The target is a Clp ATPase C-terminal domain-containing protein from Agromyces.

Target sequence: MRPEFLNRIDEIVLFQKLGASELSQIVRLMLGATATRLAAREVTFEVTDAAVVLLAELGYEPEYGARPLRRVIQREIDDRISDLFVSGALGDGEGVKVDAADGAFVVVPVPRATVELAAAA

Starting nanobody, numbered sequentially along the chain: QVQLVESGGGLVQAGGSLRLSCAASGSISPDANNGWYRQAPGKQRELVAAINKGGYTDYADSVKGRFTISRDNAKNTVYLQMNSLKPGDTAVYYCNLIELPDDEFEGYWGQGTQVTVSS

The two are predicted to dock like this:
Amino acid sequence: MRPEFLNRIDEIVLFQKLGASELSQIVRLMLGATATRLAAREVTFEVTDAAVVLLAELGYEPEYGARPLRRVIQREIDDRISDLFVSGALGDGEGVKVDAADGAFVVVPVPRATVELAAAA
Amino acid sequence: QVQLVESGGGLVQAGGSLRLSCAASGSISPDANNGWYRQAPGKQRELVAAINKGGYTDYADSVKGRFTISRDNAKNTVYLQMNSLKPGDTAVYYCNLIELPDDEFEGYWGQGTQVTVSS
């Protein structure tokens, strides 16, 4: 067994022990691209702690790095937001909230009036 | 290989300000993401602030409006400006750097810098 291989095994074990806050950092930063695209349309983006936890649970597979998490975000968040725009349920100047319940994501539009009340508070 | 060195900690009275710095040495991926964490005695380490390459930031609720994370890419340095400090902000502050080359996680941590806020 080569020393380089042993060092890589030690690094893999360390990453497998990432805590909940480190996973939350990764999830929230990867959602930054979604937030930026929505901001260009003046759409607010809210993600609950429960949704962040569920994203981390479904997307964190240490052997595969960030690819599973990126895939879950695309399928469960980005694609569903796109469907809301296409159907007309979500428009510019409104908002979207991503929550989690019973092991599933809940992606719902937020009306303009509610968005304006939250910004004033 | 990346090494992170925090500086700027110290003792400050409540209501005061501190600026923490985290200097990175070595090769840094363009996809690097930086965070500041803190750990008070007997508590779990918690995320305080994070910033990605594009400047997107996120903050813990307990520090929103008081702390600002920023990054100077030319200097490979991340900052945490801490205003209106409270005794509850007393902790060891750690910076980290997470890289996602080819969708793999590579994480690095600094040694930490102590912040003590007196009443």

However plausible they look, all structures and binding effects here are computed, not measured.

## Round 1

What does A32N/I98V, in CDR1 and CDR3, do for a nanobody with no reliable pose? It scores above the start and becomes the template, the design that subsequent mutations build on. V98 packs against target I26, while N32 makes no lasting contact. The smaller valine may fit better, but neither mutation is tested alone.

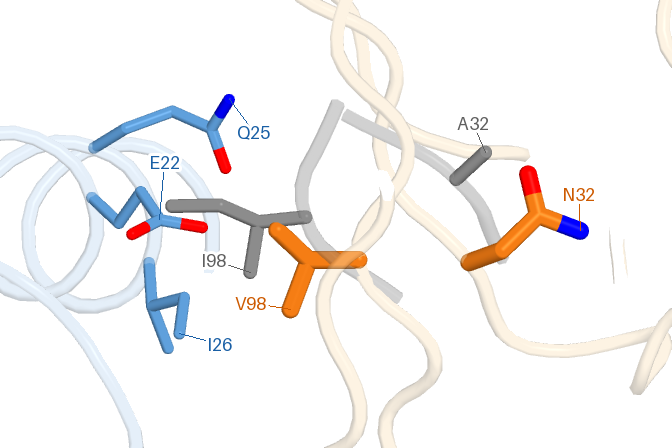
A32N/I98V near target E22, Q25 and I26, with old side chains gray, new ones orange and target residues blue. Here and below, any dashes link polar atoms that lie close in one sampled model; the discussion ignores those that don't recur across predictions.

## Round 2

How does Y56I/T57V fare in CDR2, where Y56 lies against target L29, G32 and A35, and T57 grazes L29? It scores far below the template, with no dependable pose. Isoleucine may be a poor substitute for a broad ring on this helical surface.

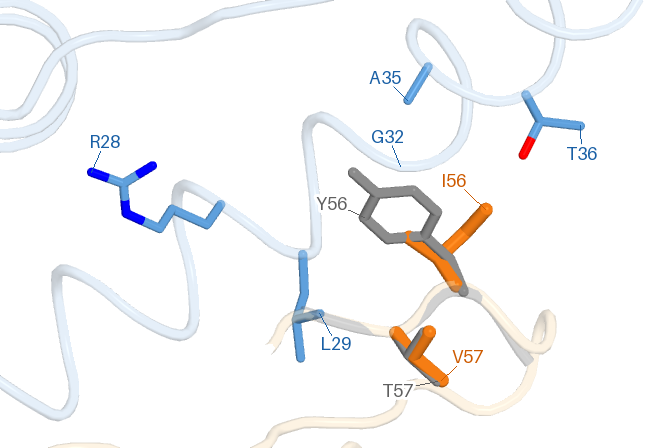
Y56I/T57V laid onto the template's pose, near target R28, L29, G32, A35 and T36.

## Round 3

What about G54N/D58T, given that G54 has no stable contact and D58 brushes target R28 and L29? The pair is predicted to be very damaging, and the pose becomes uncertain. Removing a negative charge near R28 could contribute.

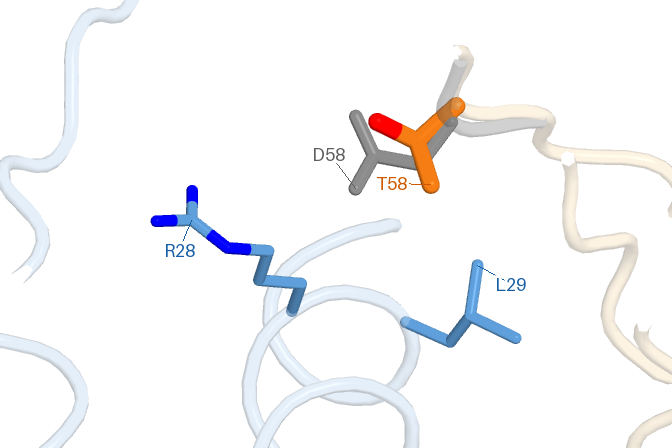
D58T laid onto the template's pose, beside target R28 and L29.

## Round 4

What follows D31I/G107F, when D31 forms a salt bridge with target R70 and G107 skims target L18 and E22? It is predicted to be tolerated, without gain, so the template stays. In a shifted pose, F107 packs against target L18, E22 and I26, while I31 loses the bridge. The changes may offset each other.

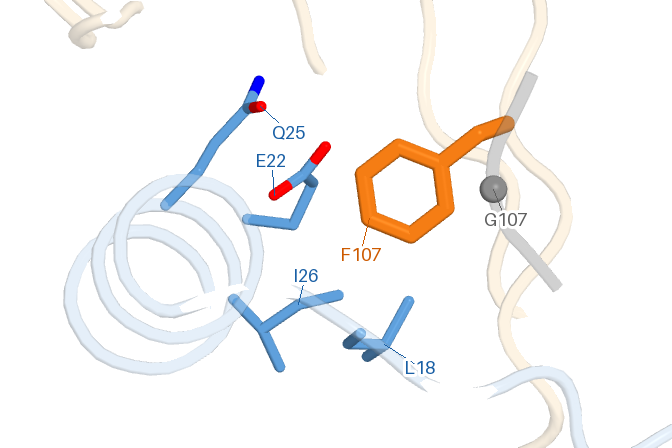
G107F among target L18, E22, Q25 and I26.

## Round 5

How does N52M/T57W do, where N52 packs on target L29 and hydrogen-bonds to its backbone, and T57 just reaches it? The variant falls far behind in the prediction and has no reliable pose. Methionine cannot replace that hydrogen bond, and tryptophan may be too bulky.

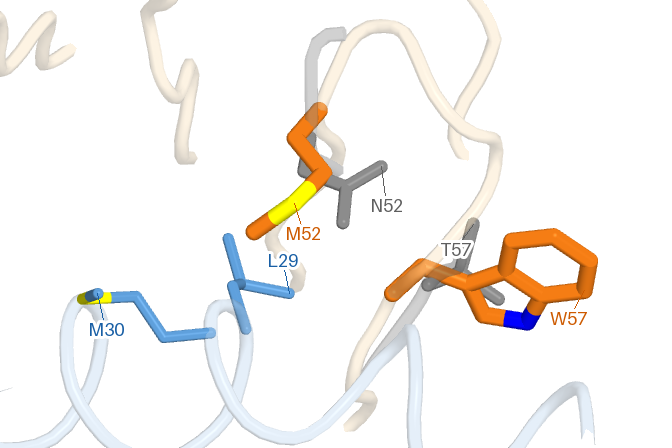
N52M/T57W laid onto the template's pose, near target L29 and M30.

## Round 6

And Y56R/L100P, which replaces the tyrosine on target L29, G32 and A35 and the CDR3 leucine on target I26? It is expected to hurt badly, and no convincing pose emerges. Arginine brings positive charge near target R28, and proline may distort the loop.

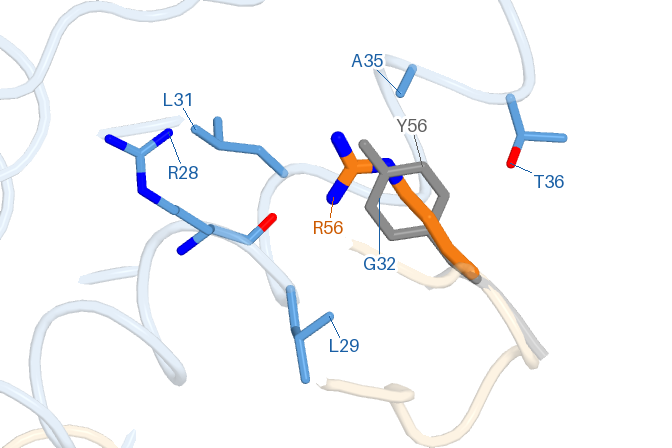
Y56R laid onto the template's pose, near target R28, L29, G32 and A35.

## Round 7

What does E99Q/G107F do in CDR3, where E99 has no regular partner and G107 grazes target L18 and E22? It comes out ahead in the prediction and becomes the template. F107 again covers target L18, E22 and I26, and Q99 brushes L29. The pose shifts, giving Y56 a hydrogen bond to target R28 but breaking D31's salt bridge. The ring probably adds useful packing, though round 4 suggests its companion mutation matters.

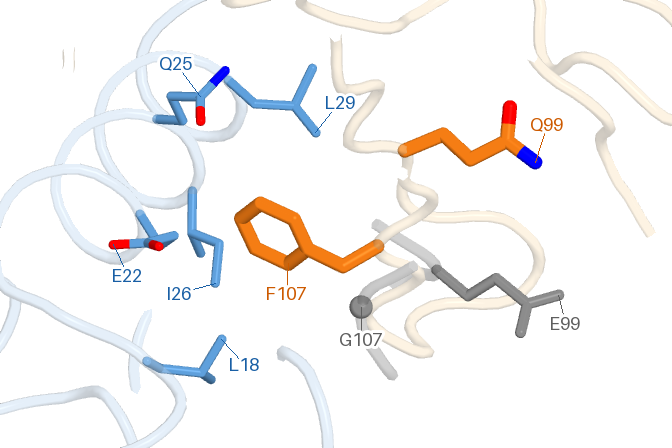
E99Q/G107F near target L18, E22, Q25, I26 and L29.

## Round 8

What comes of N32V/D103P? N32 lightly contacts target L29, while D103 packs on target A66, shares a backbone hydrogen bond with it and forms a salt bridge with R70. The variant scores far below the template, without a trustworthy pose. Proline has neither a charge nor a backbone NH, so it probably undoes this anchor.

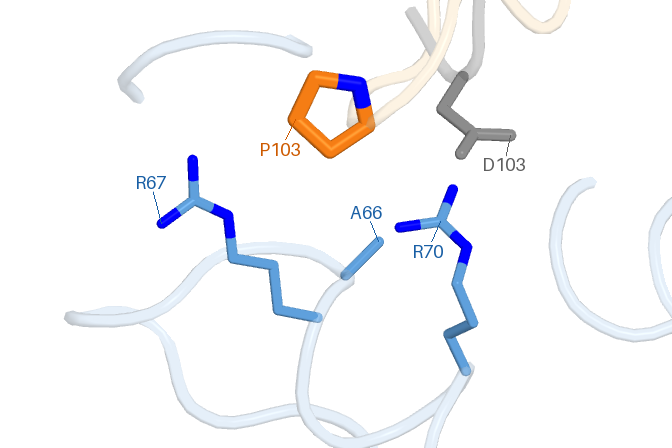
D103P beside target A66, R67 and R70.

## Round 9

What happens with G54N/P101I, at two positions without lasting contacts? The pair is predicted to be advantageous and becomes the template. N54 packs against target A35 and hydrogen-bonds to T36, I101 has no stable partner, and F105 gains packing on target L29. Asparagine plausibly extends the interface, although it fared badly in round 3 with another companion and template.

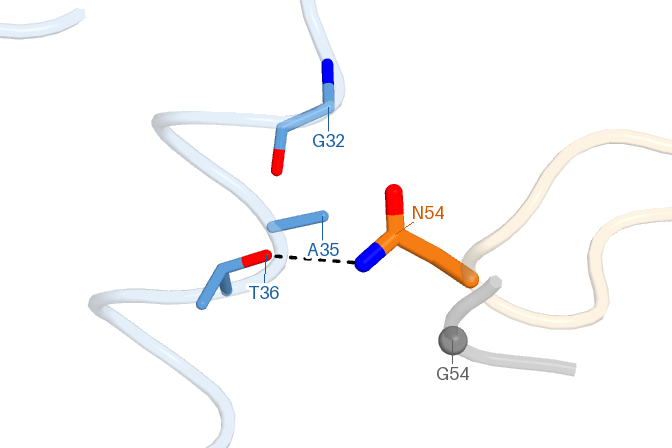
G54N near target G32, A35 and T36.

## Round 10

How does N54Y/F107N compare, when N54 contacts target A35 and T36, and F107 now rests on target L14, E22 and I26? It scores below the template. The pose shifts, with Y54 moving onto target L29 and G32 and N107 only skimming L18 and E22. Losing the T36 hydrogen bond or the ring's packing could each explain this.

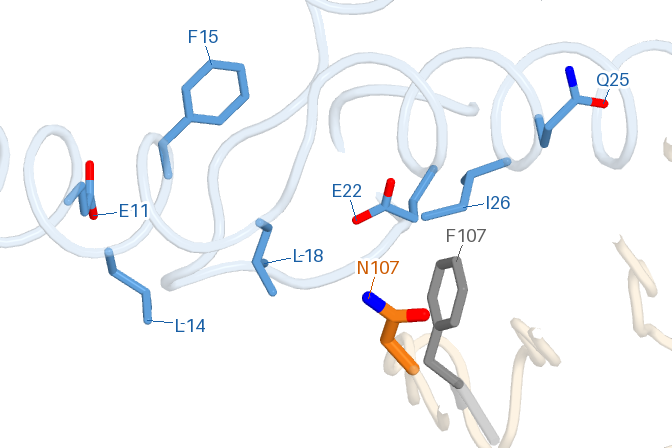
F107N near target L14, L18, E22 and I26.

## Round 11

What of N32H/Y56R, with N32 grazing target L29 and Y56 both packing on and hydrogen-bonding to target R28? It is predicted to be severely damaging. H32 keeps the light contact, but R56 sits close to R28, making repulsion between positive charges the likely cause.

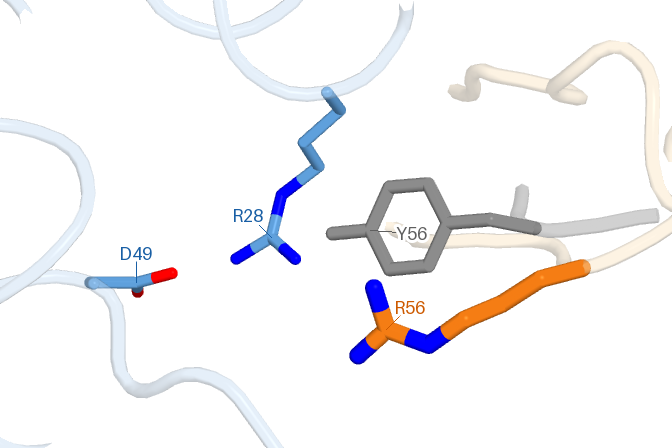
Y56R near target R28 and D49.

## Round 12

Where does N54R/Y56F land, altering the residues that hydrogen-bond to target T36 and R28? It comes out behind in the prediction. R54 retains a bond to T36 and adds one to the backbone of target G32, but F56 makes no lasting contact. This suggests that tyrosine's hydroxyl holds the ring against R28.

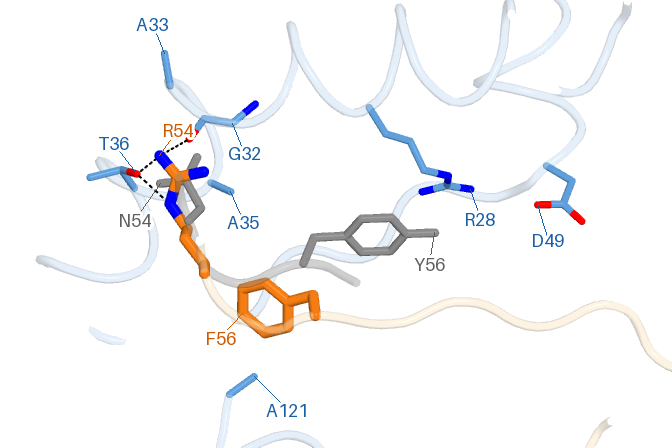
N54R/Y56F near target R28, G32, A35 and T36.

## Round 13

What does D103E/E104I change, given that D103 holds target A66 and R70 while E104 has no regular partner? It scores about level with the template, which is retained. E103 preserves the backbone hydrogen bond and salt bridge, and I104 merely grazes target I12. Either acidic side chain seems to serve at 103.

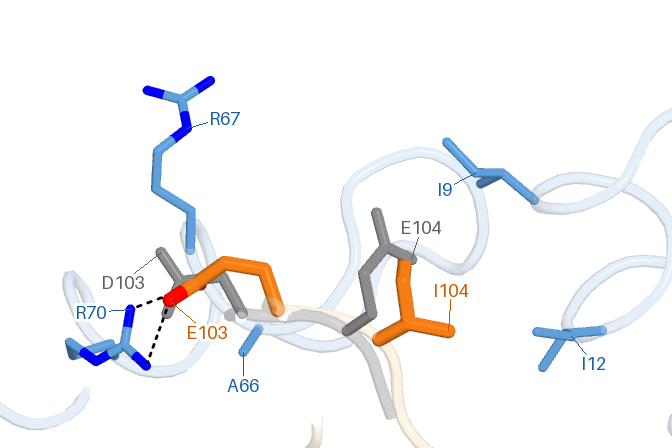
D103E/E104I near target I12, A66, R67 and R70.

## Round 14

What is the effect of D31T/Q99F, on two residues that only brush target L29? It is expected to hurt greatly. Neither replacement makes a stable contact, and the shifted pose loses the hydrogen bonds from Y56 to target R28 and from D103 to target A66. The original residues may support the pose indirectly.

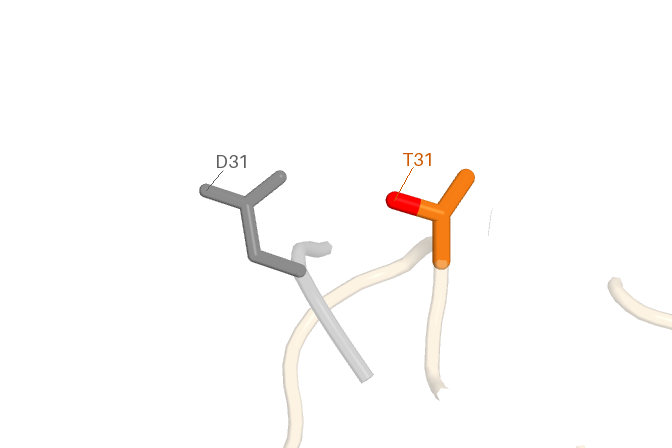
D31T, with the old binder laid onto the new pose and no target residue close enough to draw.

## Round 15

How about N96S/E106N in CDR3, where N96 hydrogen-bonds to target Q25 and E106 has no lasting contact? It scores far below the template. S96 still bonds to Q25 and N106 finds no partner, so local contacts do not explain the drop. Elsewhere, Y56 lets go of target R28, which may contribute.

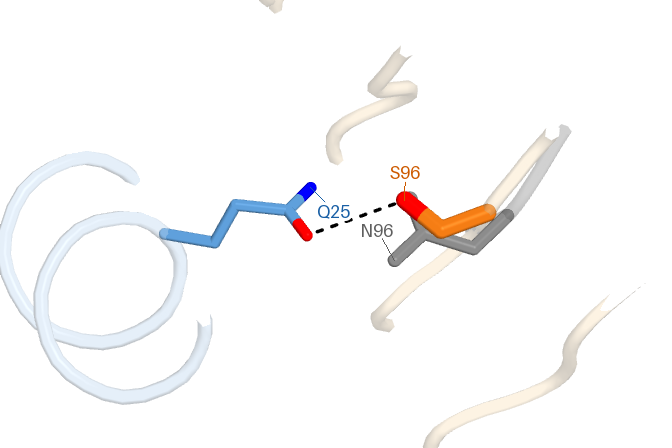
N96S beside target Q25.

## Round 16

What results from Q99N/L100M, when Q99 skims target L29 and L100 packs against target A66? The pair ends far behind in the prediction. N99 loses its light contact, M100 lies on target M30 instead, and Y56 again releases target R28. Small changes in CDR3 may unsettle distant contacts.

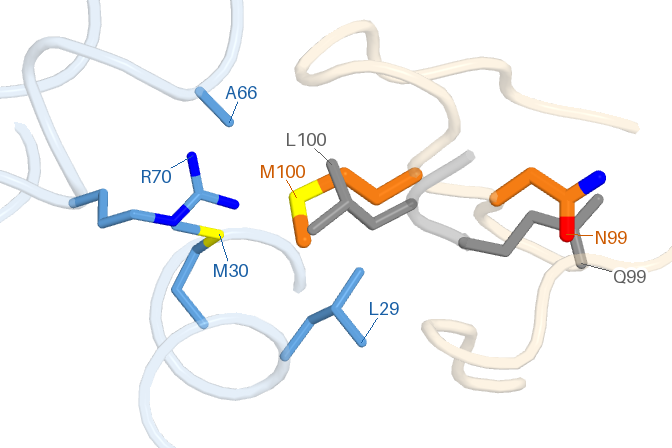
Q99N/L100M near target L29, M30, A66 and R70.

## Round 17

How does G35R/K53S fare, with G35 just touching target Q25 and K53 lacking a stable partner? It is predicted to be highly damaging, leaving no reliable pose. There may be no room for arginine where glycine approaches the helix.

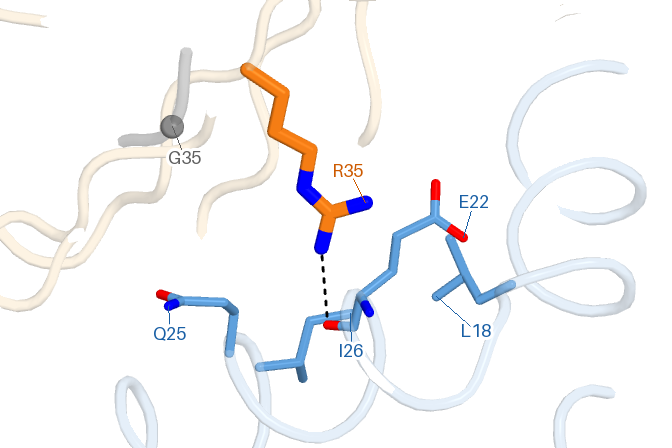
G35R near target L18, E22, Q25 and I26.

## Round 18

What does N33P/L100I do, where N33 hydrogen-bonds to the backbone of target Q25 and packs on L29, and L100 rests on target A66? It scores far below the template. In a shifted pose, P33 has no lasting contact, I100 moves to target M30, Y56 leaves R28 and F105 leaves L29. Proline's inability to donate a hydrogen bond is one plausible cause.

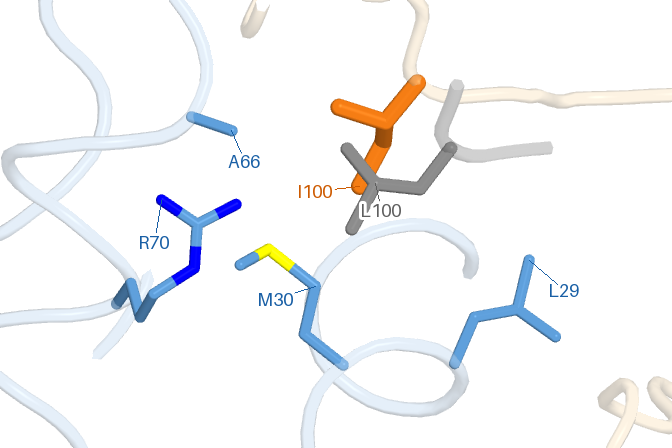
L100I near target L29, M30, A66 and R70.

## What this target wants

Which design is best overall? The round 9 template, carrying A32N/G54N/I98V/E99Q/P101I/G107F, scores far above the start and has a confidently predicted interface.

Its sequence: QVQLVESGGGLVQAGGSLRLSCAASGSISPDNNNGWYRQAPGKQRELVAAINKNGYTDYADSVKGRFTISRDNAKNTVYLQMNSLKPGDTAVYYCNLVQLIDDEFEFYWGQGTQVTVSS

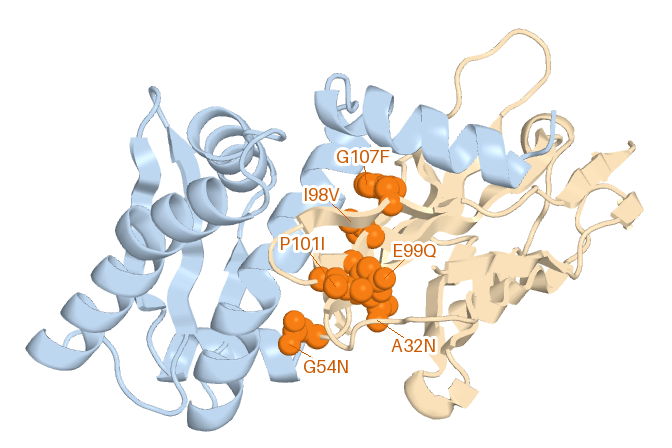
The final complex, with the target pale blue, the binder pale orange and side chains that differ from the start as orange spheres.

The predictions favor nonpolar packing from CDR3. F107 covers target L14, E22 and I26, and L100 rests on A66. F105, never mutated, spans target I26, L29, M30, Y60, G65 and A66. An acidic residue at binder position 103 pairs with target R70 while its backbone bonds to A66.

They also favor hydrogen bonds along the target's helical face. Binder N33, N96 and framework Y37 bond to target Q25, with V98 packing against it and L47 on nearby S21. Binder N54 reaches target T36, and Y56 offers target R28 both a ring and a hydroxyl. Every variant reported to lose that R28 bond scores below the template.

With the caveat that mutations always come in pairs, the predictions argue against positive charge at binder position 56, bulk at 35, proline at 33, 100 or 103, and even conservative changes around 96, 99 and 100 in this final design.